Scientist: The target is a DUF1330 domain-containing protein from Rhodobacterales.

Its sequence: MIYAIAKMSVKNPEALAQYRDVAGAALEKHGGKVATATGEFTALEGEPEMPNMAALLSFPDKEAAMAWINDPDIADVHDLRRRGGESSILLLG

The starting minibinder: LSAYERKFLRVARREARDSEEGRRLVAVAEKEAGDEEFARILISAIRSAMRRNGLERRLERALQ

This is the structural model for those sequences.
């Protein structure tokens, strides 16, 4: 099992609401899950950039994460996320 | 939503009424209030938007 850190600064709440409705199924297609997500943050050390949302994603393996991000059949879901705001996803591995 | 979060949205609706970004965020947060996790994400975005639009002090005073 491998994890990814997703962060977003919201620009388009309407697109983000639509993304929310379809993101789970797009992850599940590749065995992905949202392990946890939050809009509230506490800096424990340093001066981290504070997003509006962060999520910890899980995948069975790296190949599943790569298949998820590169799957043309869910490119519209990834487009919704990008229209919803400035997002970054960092796979830990 | 908590009582505090409902107050936050009422105050933000009033204080950010001249900001298109603020109005959009508040409208969606109110519409989606039944999804607490999502609503909290939007409340975070509202604070960020009000800061960017120079409304943070107005928001803080109104919430006191």
């Amino acid at each position: 099992m491998i994890y990814a850190i997703a962060k977003m600064s919201v620009k388009n709440p309407e697109a983000l609401a639509q993304y929310r409705d379809v993101a789970g199924a797009a992850l599940e297609k590749h065995g992905g899950k949202v392990a946890t997500a939050t809009g509230e943050f506490t800096a424990l050390e340093g001066e981290p950039e504070m997003p509006n949302m962060a999520a910890l994603l899980s995948f069975p393996d790296k190949e599943a994460a790569m298949a998820w991000i590169n799957d043309p059949d869910i490119a519209d879901v990834h487009d919704l996320r990008r229209r919803g705001g400035e997002s970054s996803i960092l796979l830990l591995g | 939503l908590s009582a505090y979060e409902r107050k936050f949205l009422r105050v933000a609706r009033r204080e950010a009424r001249d900001s298109e970004e603020g109005r959009r965020l508040v409208a969606v947060a109110e519409k989606e209030a039944g999804d607490e996790e999502f609503a909290r994400i939007l409340i975070s975005a509202i604070r960020s938007a009000m800061r960017r639009n120079g409304l943070e002090r107005r928001l803080e005073r109104a919430l006191q």

Colleague: All structures and effects on binding here are a prediction model's presumably reasonable guesses, not measurements.

Scientist: The first round makes F38S and L42S in the binder's third helix. F38 rests against target L16, A17 and R20, while L42 grazes target P13. What happens?

Colleague: The variant is a far poorer predicted binder, with no reliable placement on the target. Small, polar serines probably cannot replace the nonpolar surface lost, though neither substitution can be blamed alone.

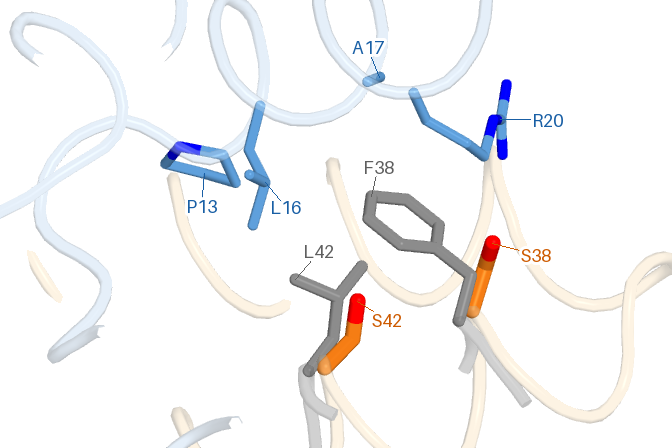
F38S and L42S are overlaid on the earlier pose near target P13, L16, A17 and R20, with old side chains gray, new ones orange and target residues blue. These views use one predicted model apiece and draw its polar contacts as dashes; the description keeps to bonds found in a majority of the models.

Scientist: Back on the starting design, what about E32Q and A45H? E32 forms a salt bridge with target R20, and A45 sits against target V10 and N52.

Colleague: That gives a much poorer predicted binder, whose position is uncertain. Glutamine gives up the charge that pairs with arginine, and histidine may be too large for the alanine's space.

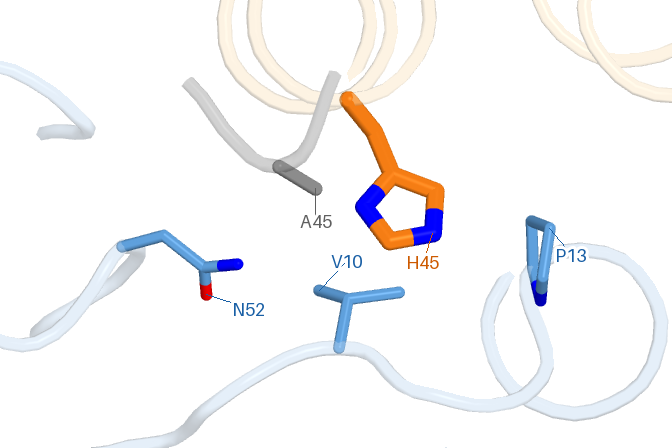
A45H is shown beside target V10, P13 and N52.

Scientist: Next come R24K and F38L. R24, in the second helix, hydrogen-bonds to target N12 and pairs with E14's charge, while F38 covers target L16, A17 and R20.

Colleague: Predicted binding is far poorer, and no trustworthy complex emerges. Lysine keeps the charge and leucine the nonpolar character, so shape or hydrogen-bonding geometry presumably matters at one or both positions.

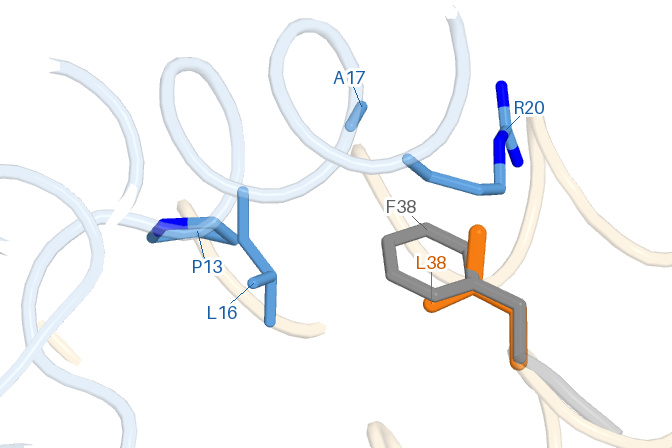
F38L is overlaid on the earlier pose beside target P13, L16, A17 and R20.

Scientist: What of E37L and R40Q in the third helix? E37 lies against target A37, and R40 only brushes target E40.

Colleague: This is a far better predicted binder and becomes the best design so far. L37 contacts target A37 and T38. Q40 hydrogen-bonds to target T38, E40 and the backbone of G39, and nestles against G39 and E40. Elsewhere, binder R24 gains packing with target E14, and binder S44 a backbone hydrogen bond with target N52. Leucine probably suits the small strand residues, while glutamine's amide can both donate and accept hydrogen bonds along the adjoining loop.

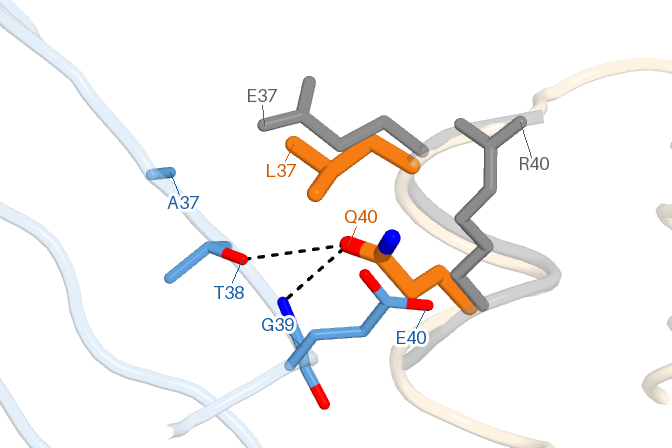
E37L and R40Q appear with target A37, T38, G39 and E40.

Scientist: With those carried forward, this round tries R24D and S44L. R24 touches target N12, P13 and E14, and S44 hydrogen-bonds to target N52.

Colleague: The result is a far poorer predicted binder that cannot be placed with confidence. Aspartate would put a negative charge near target E14, and leucine replaces a small hydrogen-bonding side chain with bulk. Either could be responsible.

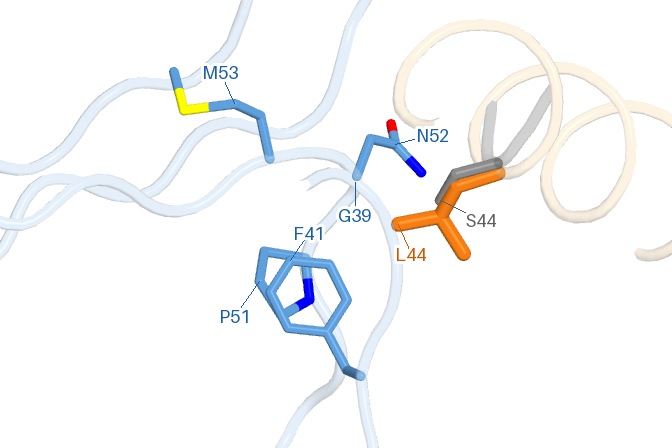
S44L is overlaid on the earlier pose near target P51, N52 and M53.

Scientist: How about D35L with S44Q? D35, in a binder loop, makes a salt bridge to target R20, and S44 fits against target N52.

Colleague: It is a much poorer predicted binder than the best design so far, with no dependable pose. Leucine cannot form the salt bridge, and glutamine, although polar, may be too long for the serine's place.

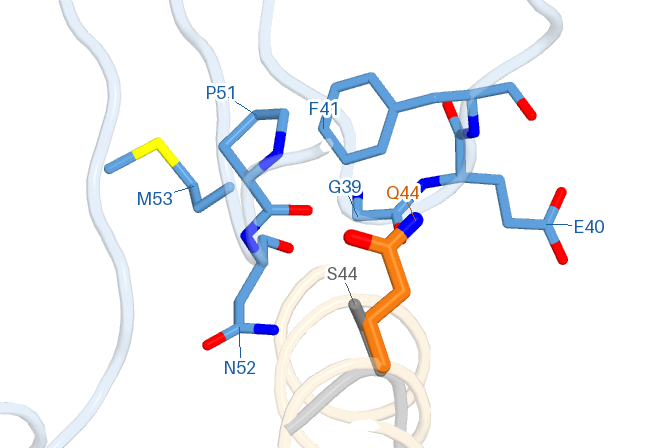
S44Q is overlaid on the earlier pose among target G39, E40, F41 and N52.

Scientist: Now E32R and A49V. E32 pairs with target R20, while A49 has no lasting contact with the target.

Colleague: Predicted binding is about the same, so neither is kept. R32 lies against target A17, hydrogen-bonds to its backbone and forms a salt bridge with target D21. Elsewhere, binder I41 gains contact with target N52, while the recent gains at binder R24 and S44 disappear. Reversing the charge may be tolerated because this target helix offers partners of both signs.

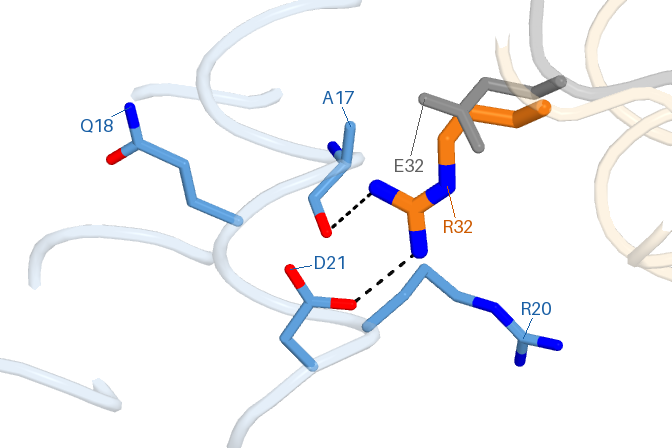
E32R is shown with target A17, Q18, R20 and D21.

Scientist: What do D35Q and F38W do? Both original residues meet target R20, D35 through its charge and F38 through packing that extends to target L16 and A17.

Colleague: They make a far poorer predicted binder, without a convincing placement. Tryptophan may overfill the phenylalanine's site, but losing the aspartate's charge could matter as much.

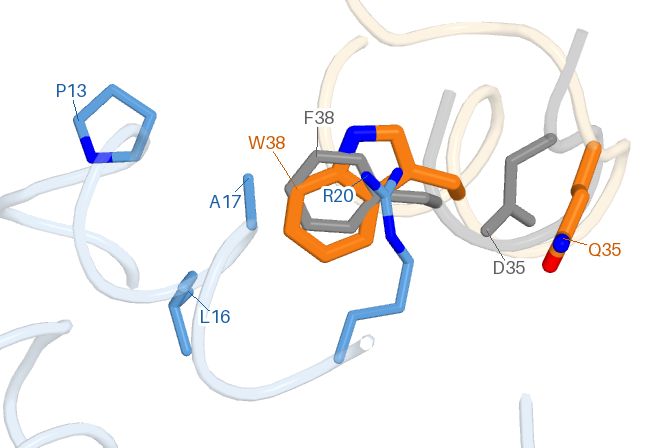
F38W and D35Q appear beside target P13, L16, A17 and R20.

Scientist: And L25Y with A45I? L25, in the second helix, leans on target P13, and A45 on target V10 and N52.

Colleague: Predicted binding is much poorer. Y25 still meets target P13, but I45 touches only target V10. Binder S44 loses its hydrogen bonds to target N52, and binder R24 its bond to target N12. The larger side chains plausibly wedge the surfaces apart, disrupting their neighbours' polar contacts.

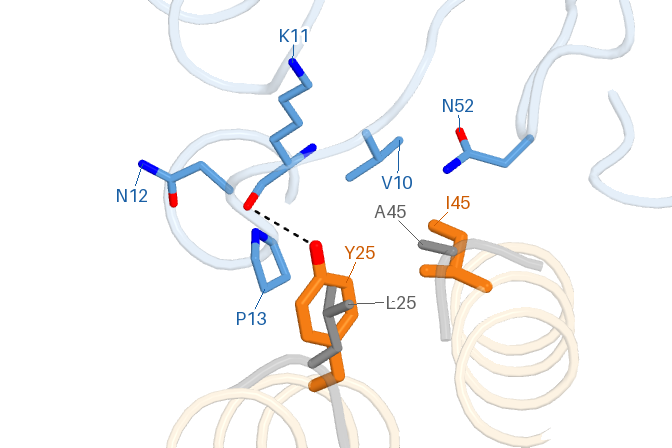
L25Y and A45I are shown with target V10, N12, P13 and N52.

Scientist: This round has L25I and A39V. L25 contacts target P13, and A39, in the third helix, has no consistent target partner.

Colleague: The pair gives a better predicted binder, now the best design so far. I25 only skims target P13, and V39 makes no steady contact. Binder E5 no longer sits near the like-charged target E40, which may help, but the contacts at the substituted positions do not explain the gain.

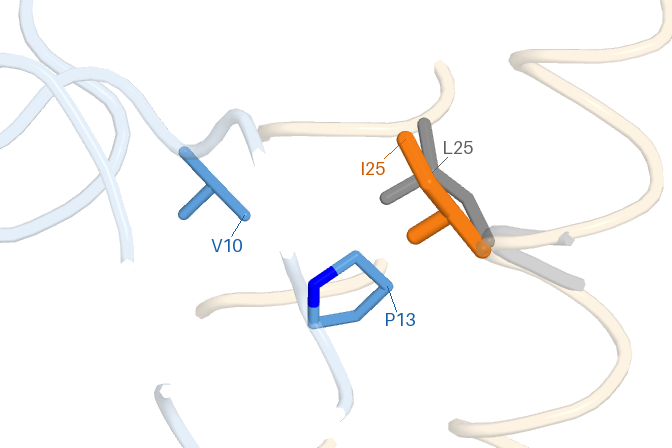
L25I is shown near target V10 and P13.

Scientist: Keeping I25 and V39, what about E32R and E36P? E32 has its salt bridge to target R20, and E36, at the start of the third helix, has no regular target contact.

Colleague: It is neither a better nor a poorer predicted binder, and both are dropped. R32 again reaches target A17 and D21. Binder D35 gains packing against target R20, while binder R24 loses its hydrogen bond to target N12 and its packing on E14. Gains and losses may roughly cancel.

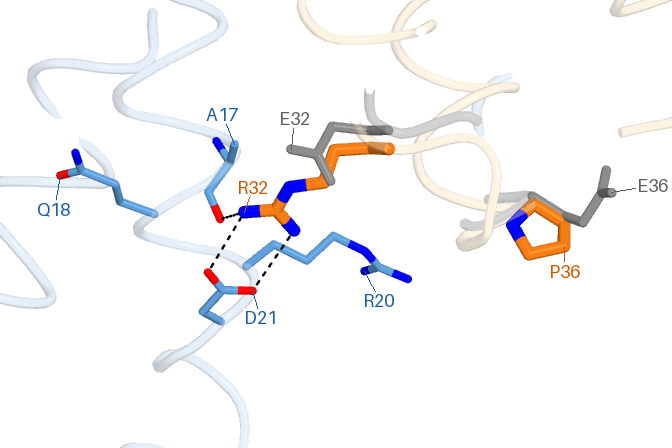
E32R and E36P appear with target A17, Q18, R20 and D21.

Scientist: Next are I41W and A45L, a helical turn apart. I41 rests on target M53, and A45 on target V10 and N52.

Colleague: A far poorer predicted binder results, with no credible docking. Both add bulk where the surfaces probably already fit closely. Histidine, isoleucine and leucine at binder position 45 all accompany large losses, though always alongside another substitution.

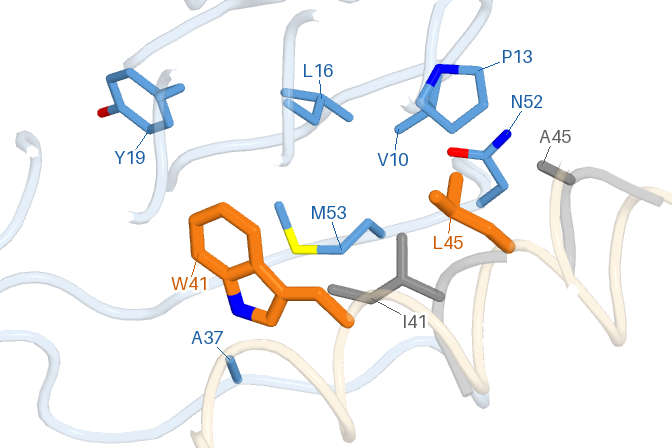
I41W and A45L are shown among target V10, L16, Y19, N52 and M53.

Scientist: What about V11A in the binder's first helix and R17P in the following loop? Neither original residue keeps contact with the target.

Colleague: That variant is a poorer predicted binder. The new residues make no steady target contact either, so the interface offers no explanation. Less internal packing or a constrained loop might unsettle the binder's own fold.

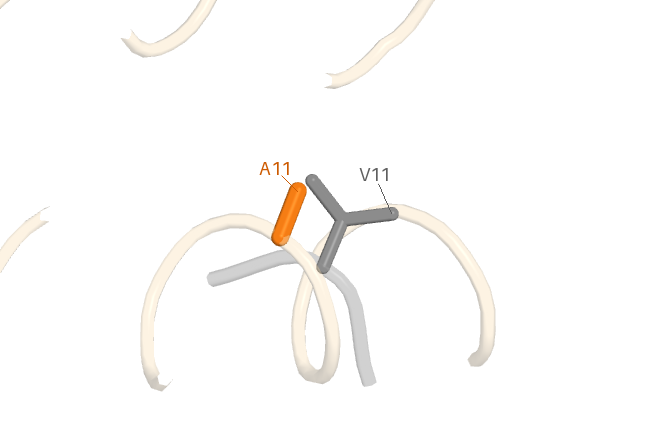
V11A is shown with no target residue close enough to draw.

Scientist: Then F38Y and Q40H? F38 lies on target L16, A17 and R20, and Q40 hydrogen-bonds to target T38 and the G39 backbone.

Colleague: Predicted binding is far poorer, and the bound arrangement is unresolved. Tyrosine's hydroxyl may lack room or a partner, and histidine's ring may not reproduce the amide's hydrogen bonds.

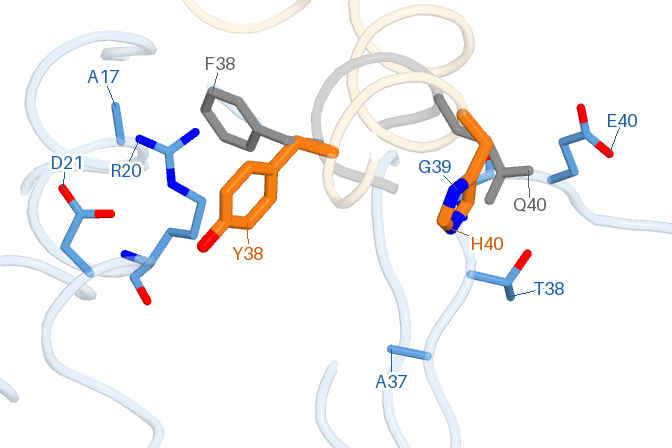
F38Y and Q40H are overlaid on the earlier pose near target A17, R20, T38, G39 and E40.

Scientist: Suppose the substitutions are F38I and Q40N, starting from those same contacts with the target's helix and its T38 to E40 stretch?

Colleague: This too is a much poorer predicted binder. I38 retains only target L16. N40 bonds to the backbone of target G39 and E40 but misses T38. Binder E32 loses its salt bridge to target R20, though new packing appears, including binder L37 on R20. Both shorter side chains seem unable to span their sites.

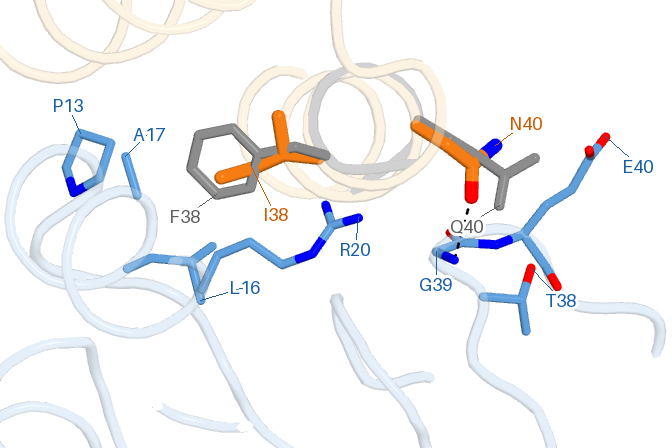
F38I and Q40N appear with target L16, A17, R20, T38, G39 and E40.

Scientist: How do L37Q and Q40R fare? L37 covers target A37 and T38, and Q40 bonds to target T38 and G39.

Colleague: They yield a poorer predicted binder. Q37 hydrogen-bonds to the backbone of target A37 but gives up the packing, and R40 scarcely reaches target E40. This supports the value of L37 and Q40 as a pair, without separating their contributions.

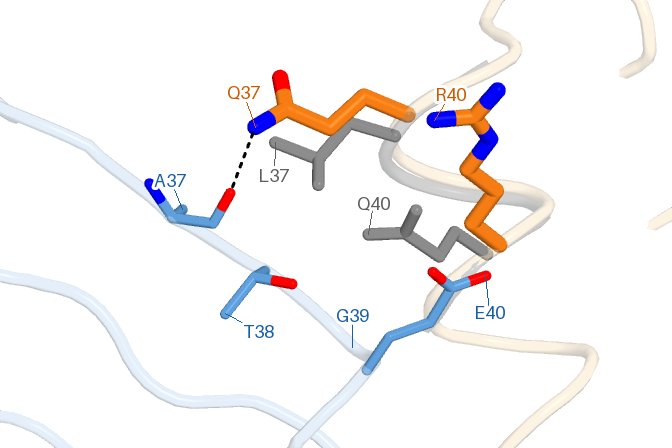
L37Q and Q40R are shown with target A37, T38, G39 and E40.

Scientist: And I25L with S44L? I25 lightly touches target P13, while S44 packs and hydrogen-bonds with target N52.

Colleague: Predicted binding is far poorer, with no reliable pose. Earlier designs dock with leucine at binder position 25, so S44L is the likelier cause, presumably through crowding and loss of the hydroxyl.

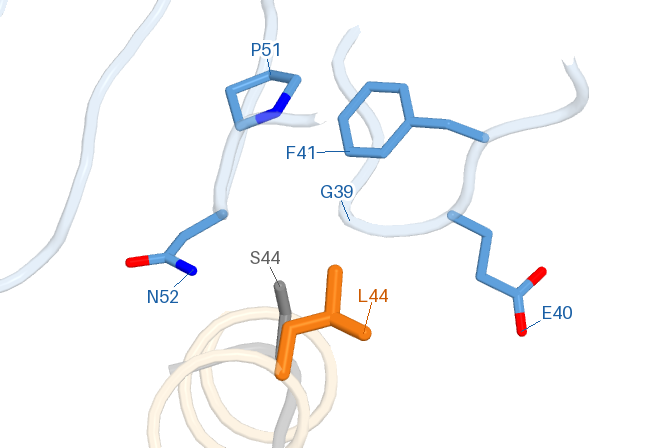
S44L is shown beside target G39, E40, F41, P51 and N52.

Scientist: Which design is best overall?

Colleague: The one carrying L25I, E37L, A39V and R40Q. It is a far better predicted binder than the start, with a confidently modelled interface.

Its sequence: LSAYERKFLRVARREARDSEEGRRIVAVAEKEAGDELFVQILISAIRSAMRRNGLERRLERALQ

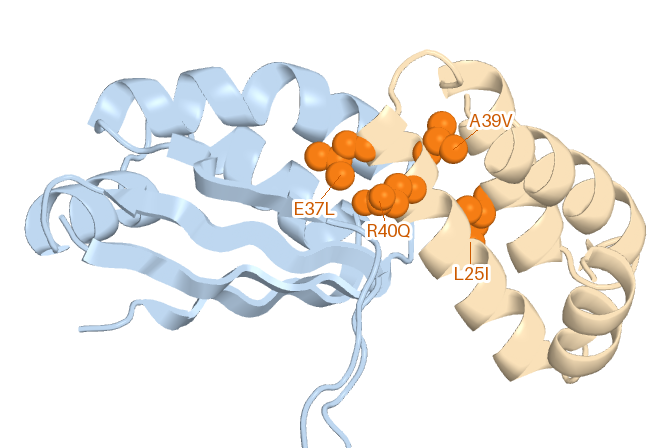
The final complex shows the target in pale blue and the binder in pale orange, with side chains that differ from the start as orange spheres.

Scientist: So what does this target want from a binder?

Colleague: The predictions favor a closely fitting third helix: phenylalanine at 38 against target L16, A17 and R20, isoleucine at 41 on target M53, leucine at 37 on target A37 and T38, and glutamine at 40 bonding to target T38 and G39. Around target N52 they favor small side chains, with binder S44 and S48 supplying hydrogen bonds and A45 also fitting against target V10.

From the second helix, binder R24 and V28 cover target N12 to E14. Binder E32 and D35 pair with target R20, although arginine appears tolerated at 32. Binder I25 and V39 are favored together, for unclear reasons.

The predictions argue against enlarging binder positions 41, 44 or 45, replacing F38 or Q40, changing R24, or removing D35's charge. Because substitutions come in pairs, those warnings are firmest where losses recur across different partners, as at 38, 44 and 45.